Mutating a nanobody against a DUF1737 protein

The target is a DUF1737 domain-containing protein from Alphaproteobacteria.

Target sequence: MTLYRFLTEDDTQAFCHKVSEAIAKGWTPYGDPQYAFDAARGVMRCGQAVTKEVDTPYSPDMKLGAQ

Starting nanobody, numbered sequentially along the chain: DVQLVESGGGLVQAGGSLRVSCAASGRTWAIGLMGWFRQAPGKEREFVAAIDTNTDSTYYADSVKGRFTISRDSAKNTVYLQMNSLKPEDTAVYYCAAEEDDYGYPRLEEKDFDYWGQGTQVTVSS

Predicted starting complex, target first:
Amino acid sequence: MTLYRFLTEDDTQAFCHKVSEAIAKGWTPYGDPQYAFDAARGVMRCGQAVTKEVDTPYSPDMKLGAQ
Amino acid sequence: DVQLVESGGGLVQAGGSLRVSCAASGRTWAIGLMGWFRQAPGKEREFVAAIDTNTDSTYYADSVKGRFTISRDSAKNTVYLQMNSLKPEDTAVYYCAAEEDDYGYPRLEEKDFDYWGQGTQVTVSS
Repeated sequence: MTLYRFLTEDDTQAFCHKVSEAIAKGWTPYGDPQYAFDAARGVMRCGQAVTKEVDTPYSPDMKLGAQ
Repeated sequence: DVQLVESGGGLVQAGGSLRVSCAASGRTWAIGLMGWFRQAPGKEREFVAAIDTNTDSTYYADSVKGRFTISRDSAKNTVYLQMNSLKPEDTAVYYCAAEEDDYGYPRLEEKDFDYWGQGTQVTVSS
């Protein structure tokens, strides 16, 4: 089954690390990166959806980053 | 890996205030939730407060609502717990804890936190 994560982070090198780490764990970027202004904090936020195929049925208690 | 370092614990009179801090280092991009648990002697460790590192949403145990305030400085990867109107029953070792951003929503159970500090003692005297 396909699992989905929407990774977000401030527009810093931390976002690149977050996405690269997910890719190293077998997640695949899905769609284009996203970029939005967080007016409350005055910073830009980055987003990237990632997906992974797993043999385990989905559960709301599932730790997605550990799959 | 993530390392968590607490500071600011101590001895305070009932009704007083104390601020504890927790600085995160290492894989800080992996953290989705940071917060505090506490353990009094002979008791199980219990949730105190947490803050979502993406939204700044805050969560509090009922026993501390209105008295404790959690906040963070994202540039420093640091969270703060301001403890006001302290009571003797607040006496405990306070542990900083962090949860990886793995669940799609924050989990507030002890077992869901991946990283733990060494703890800092808070003692509230009568």

Nothing here rests on measurement; every structure and every outcome is predicted.

1. What does D102N, which trades an acid for an amide in the binder's CDR3, do to the starting design? Predicted binding is essentially unchanged. D102 lies against target K63 and G65, and its backbone hydrogen bonds to those of L64 and G65; N102 keeps only the K63 contact. Target R41 also exchanges a hydrogen bond with binder S74 for a salt bridge with binder D56, which may compensate. The starting design remains the baseline.

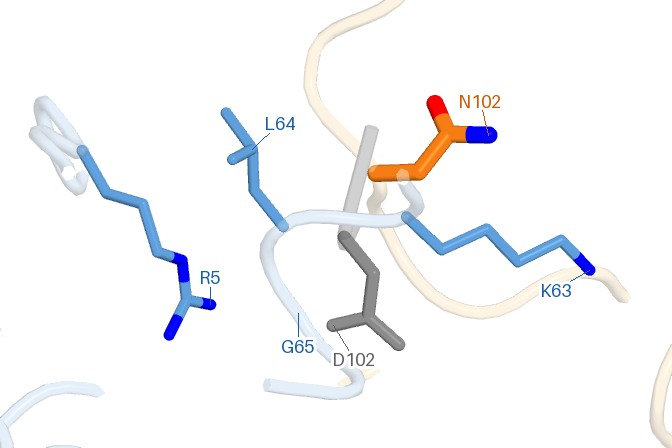
D102N beside target R5, K63, L64 and G65, with the old side chain gray, the new one orange and target residues blue. The close-ups each come from a single predicted structure, whose polar contacts are dashed; the text counts only contacts that most of the models share.

2. How does a hydrophobic residue at the same position, D102L, fare? This mutant outperforms the baseline in silico. L102 gives up the backbone hydrogen bonds and only grazes target M62, K63 and L64. Meanwhile, binder W29 loses a backbone hydrogen bond to target K18 and gains a hydrogen bond to E21, binder E99 replaces D114 as the salt-bridge partner of target K63, and binder E100 nears the like-charged target E21. Since D102N also removed the charge, the benefit may come from this rearrangement. D102L joins the baseline.

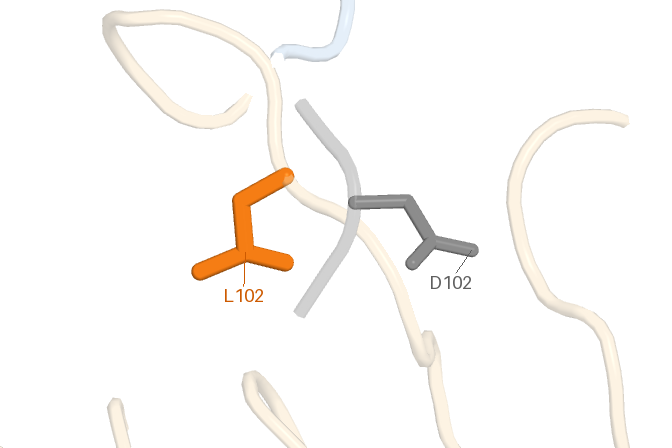
D102L, with the old binder laid onto the new pose and no target residue near enough to draw.

3. What follows when Y103W enlarges the neighboring aromatic ring in CDR3? The mutation is predicted to diminish binding. Tryptophan rests against target D61 and K63 just as tyrosine does, but binder D101 loses contact with target A66. The larger ring finds no new partner and may nudge the loop out of place.

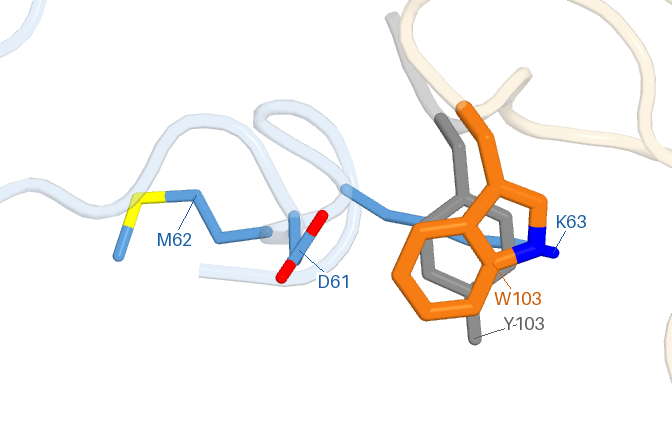
Y103W with target D61, M62 and K63.

4. How does the design respond to D101I, a branched hydrocarbon replacing an acid in CDR3? It is predicted to bind far more weakly. In the baseline, D101 nestles against target K63, G65 and A66 and makes a backbone hydrogen bond to K63. The mutant cannot be placed reliably on the target, so a poor fit of isoleucine against this loop is only an inference.

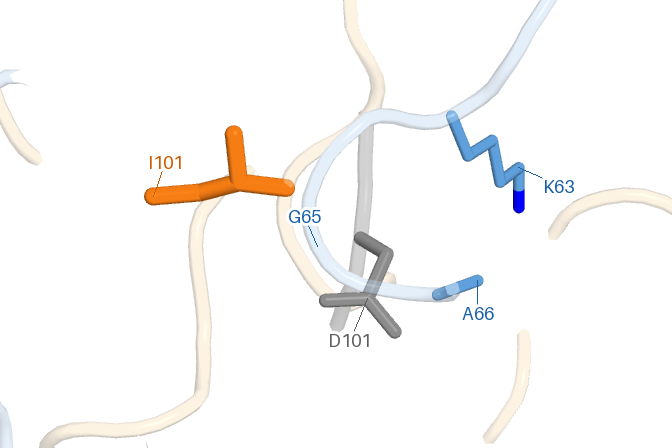
D101I laid onto the earlier design's pose, with target K63, G65 and A66.

5. What happens when Y103F removes the tyrosine hydroxyl? The mutant performs on a par with the baseline in silico and is not carried forward. Phenylalanine preserves the packing against target D61 and K63, suggesting that the hydroxyl contributes little.

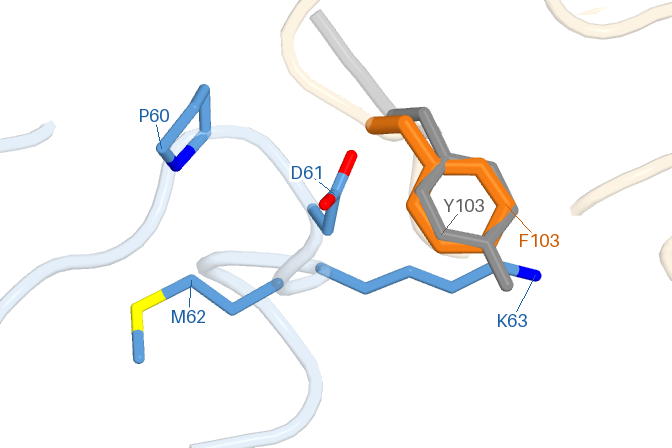
Y103F with target P60, D61, M62 and K63.

6. What is the effect of a smaller aromatic ring in CDR1, W29F? It is predicted to diminish binding sharply. W29 lies across target helix residues A14, H17, K18 and E21 and hydrogen bonds to E21. No dependable pose emerges for the mutant, plausibly because phenylalanine covers less surface and lacks the hydrogen-bond donor of tryptophan's indole ring.

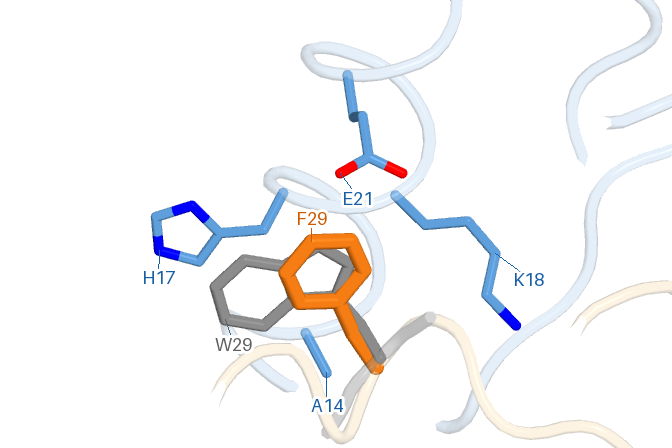
W29F with target A14, H17, K18 and E21.

7. How does N54F, an aromatic ring replacing an amide in CDR2, compare with the baseline? It underperforms in silico. N54 hydrogen bonds to target strand residues T8 and R45, whereas phenylalanine, with no polar group on its side chain, merely brushes them. Those missing bonds probably contribute, although binder D101 also loses contact with target A66.

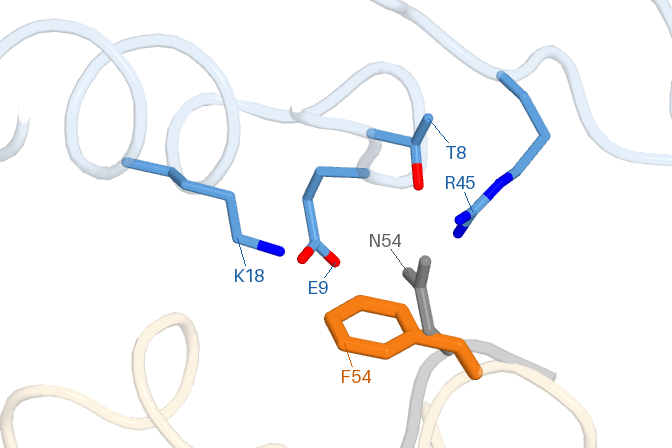
N54F with target T8, E9, K18 and R45.

8. What does a small polar residue do in CDR1, as in W29N? The mutant is predicted to bind much more weakly, and its position on the target is uncertain. Asparagine can donate a hydrogen bond, but it is probably too short to reproduce tryptophan's reach across the target helix from A14 to E21.

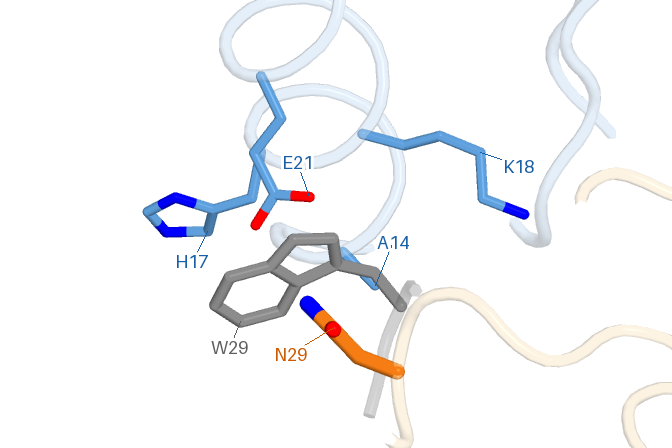
W29N with target A14, H17, K18 and E21.

9. How does an aliphatic residue, W29L, fare there? It underperforms the baseline by a wide margin in silico, with no trustworthy pose to inspect. Leucine offers neither tryptophan's broad, flat face nor a side-chain donor for target E21, so hydrophobicity alone appears insufficient on this helix.

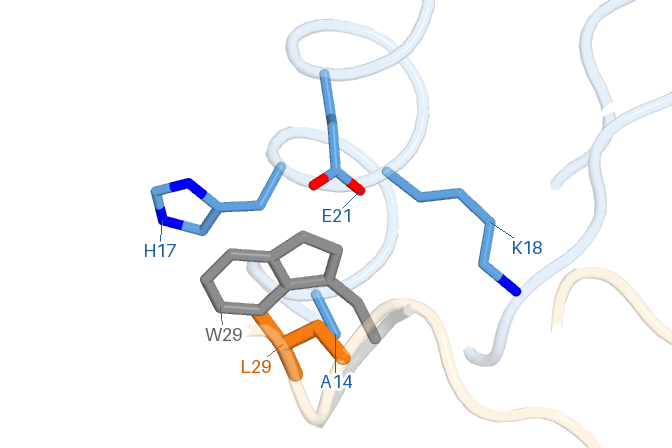
W29L with target A14, H17, K18 and E21.

10. What comes of adding a hydroxyl to the next CDR1 residue with A30S? The mutation is predicted to diminish binding. A30 makes glancing contact with target E21, while serine has no consistent target partner. So small a difference in contacts does not explain the result.

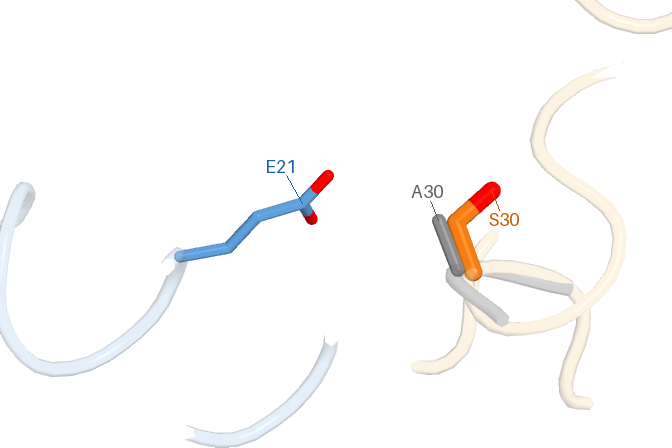
A30S with target E21.

11. What changes when E99H puts histidine in place of a CDR3 acid? Much weaker binding is predicted. E99 forms a salt bridge with target K63, whereas histidine makes no lasting target contact, and binder D101 also loses its packing and backbone hydrogen bond with K63. Salt bridges appear from binder R107 to target D61 and from binder D114 to target K63, but apparently cannot compensate.

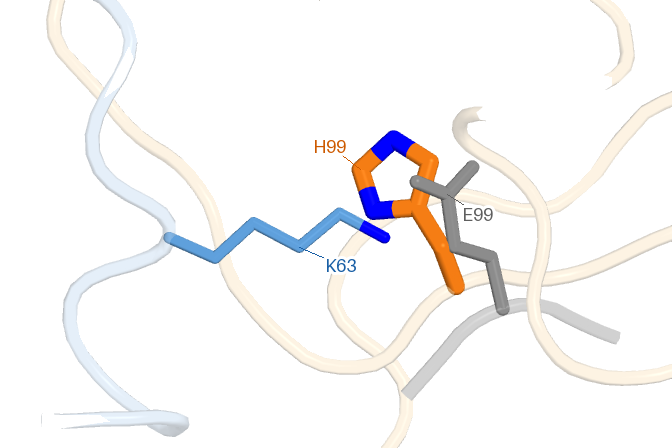
E99H with target K63.

12. How does a larger hydrophobic side chain in CDR1, A30L, perform? The mutant greatly underperforms in silico. Like alanine, leucine only skims target E21. Binder D101 loses contact with target A66, but binder E99 gains packing against target K63, and the like-charge approaches of binder R27 to target K25 and binder E100 to target E21 disappear. These mixed changes leave the large drop unexplained; the extra bulk may disturb CDR1.

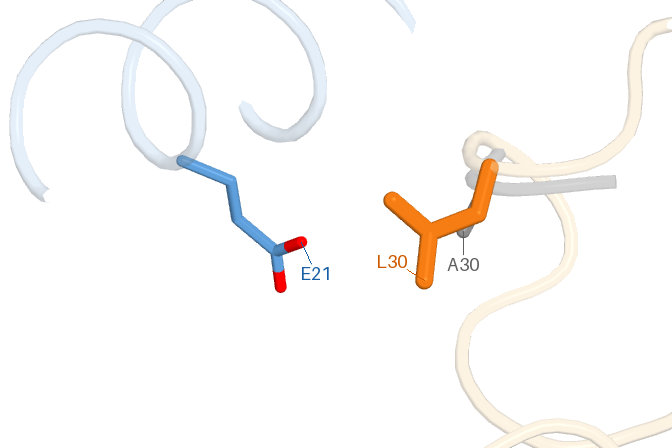
A30L with target E21.

13. What does reversing a CDR3 charge with E99K do? It is predicted to diminish binding severely. The mutant has no reliable pose, but lysine would face a like charge where E99 pairs with target K63. Together with E99H, this suggests that the position needs an acid.

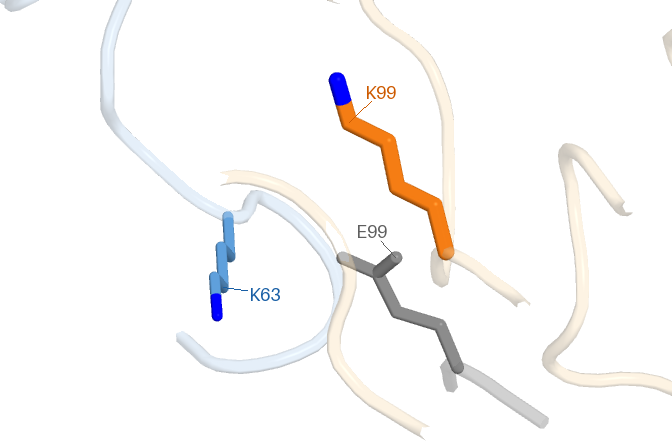
E99K with target K63.

14. What results from Y103V, which replaces a CDR3 ring with a short, branched side chain? The mutant is predicted to bind more weakly. Valine still meets target K63 but no longer reaches D61, and binder D101 loses its backbone hydrogen bond to target K63 and its contact with A66. Reach seems to matter, although Y103W shows that size alone is not enough.

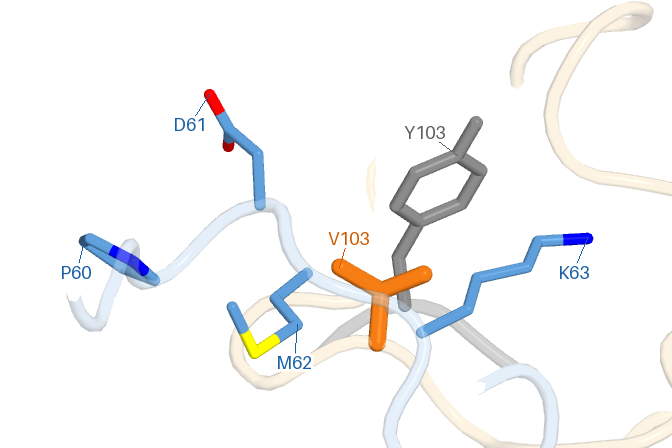
Y103V with target P60, D61, M62 and K63.

15. How does a positive charge at that position, Y103R, affect the design? It is predicted to boost binding greatly. Arginine retains tyrosine's packing against target D61 and K63, adding a salt bridge to D61 and a hydrogen bond to its backbone. Binder R107 also pairs with target D61, and binder D112 gains packing and a salt bridge with target K63. This network probably outweighs the repulsion between R103 and the nearby K63. Y103R joins D102L in the baseline.

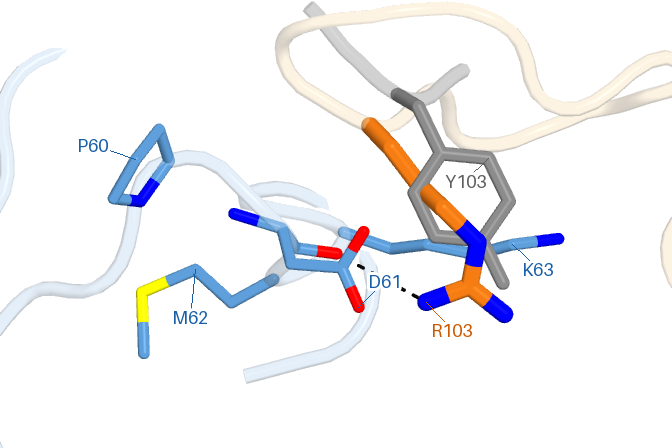
Y103R with target P60, D61, M62 and K63.

16. What happens when W29D introduces an acid into CDR1? The mutant underperforms the new baseline heavily in silico and cannot be positioned with confidence. Aspartate presumably forfeits tryptophan's coverage of the target helix and may repel target E21. The neutral replacements also fared very poorly, so loss of the indole is the simplest shared explanation.

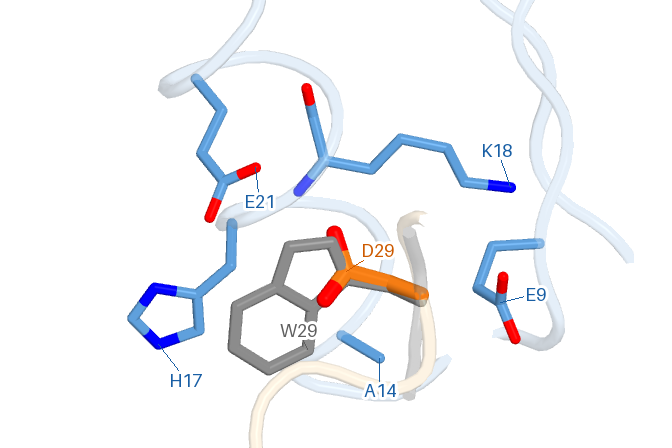
W29D laid onto the earlier design's pose, with target E9, A14, H17, K18 and E21.

17. What is the effect of R103N, a shorter, neutral residue in CDR3? The mutant is predicted to bind far more weakly. Asparagine hydrogen bonds to the backbone of target M62 and L64, but arginine's packing and its bonds to D61 are gone. Binder D101 loses its hold on target K63, and binder W29 its packing against target E21. Binder N54 gains hydrogen bonds to target T8 and R45, which this baseline lacks, but these apparently cannot cover the losses.

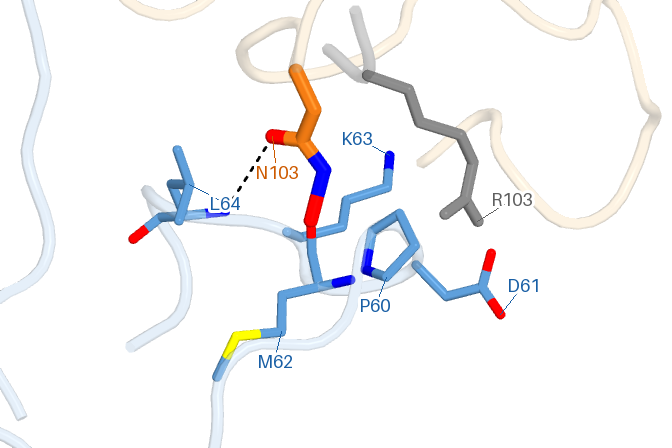
R103N, with the old binder laid onto the new pose, beside target P60, D61, M62, K63 and L64.

18. How does proline in CDR3, E100P, change matters? It is predicted to diminish binding steeply. E100 sits near the like-charged target E21 but forms a salt bridge with target K25. Proline cannot make that bridge and also constrains the backbone; without a credible pose, the two effects cannot be separated.

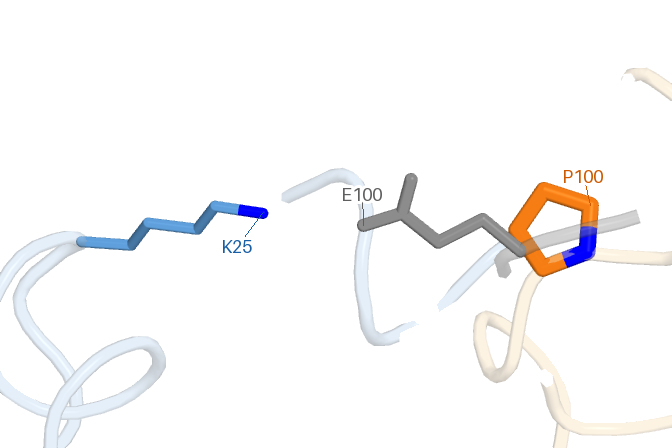
E100P with target K25.

The best design carries D102L and Y103R. It is predicted to bind far more tightly than the starting nanobody, with moderate confidence in its modelled interface.

Final sequence: DVQLVESGGGLVQAGGSLRVSCAASGRTWAIGLMGWFRQAPGKEREFVAAIDTNTDSTYYADSVKGRFTISRDSAKNTVYLQMNSLKPEDTAVYYCAAEEDLRGYPRLEEKDFDYWGQGTQVTVSS

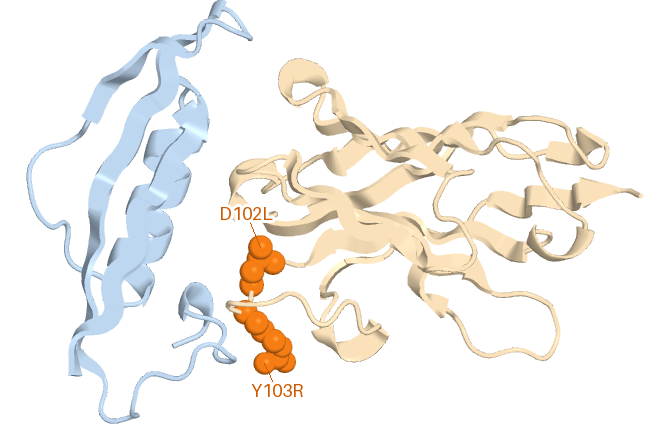
The final complex, with the target pale blue, the binder pale orange and the mutated side chains L102 and R103 as orange spheres.

Against this target, the predictions favor a binder that engages both the helix from A14 to K25 and the loop from P60 to A66. On the helix, they favor tryptophan at binder position 29, which combines broad packing with a hydrogen bond to target E21, and a small alanine at 30. Binder R27 and E100 add salt bridges to target E21 and K25, respectively.

On the loop, they favor complementary charges: a long, positive arginine at binder position 103, supported by R107, for target D61, and acids at binder positions 99 and 112 for target K63. Binder D101 supplies close packing and a backbone hydrogen bond, while leucine is preferred at 102 despite little direct contact. The roles of binder R27, R107 and D112 rest on modelled contacts alone, since none was mutated.

The predictions argue against replacing binder W29, enlarging A30, removing or reversing the charge of E99, and placing proline at 100, isoleucine at 101, or tryptophan or a short side chain at 103. They also prefer asparagine to phenylalanine at 54, although its hydrogen bonds are absent from the final interface.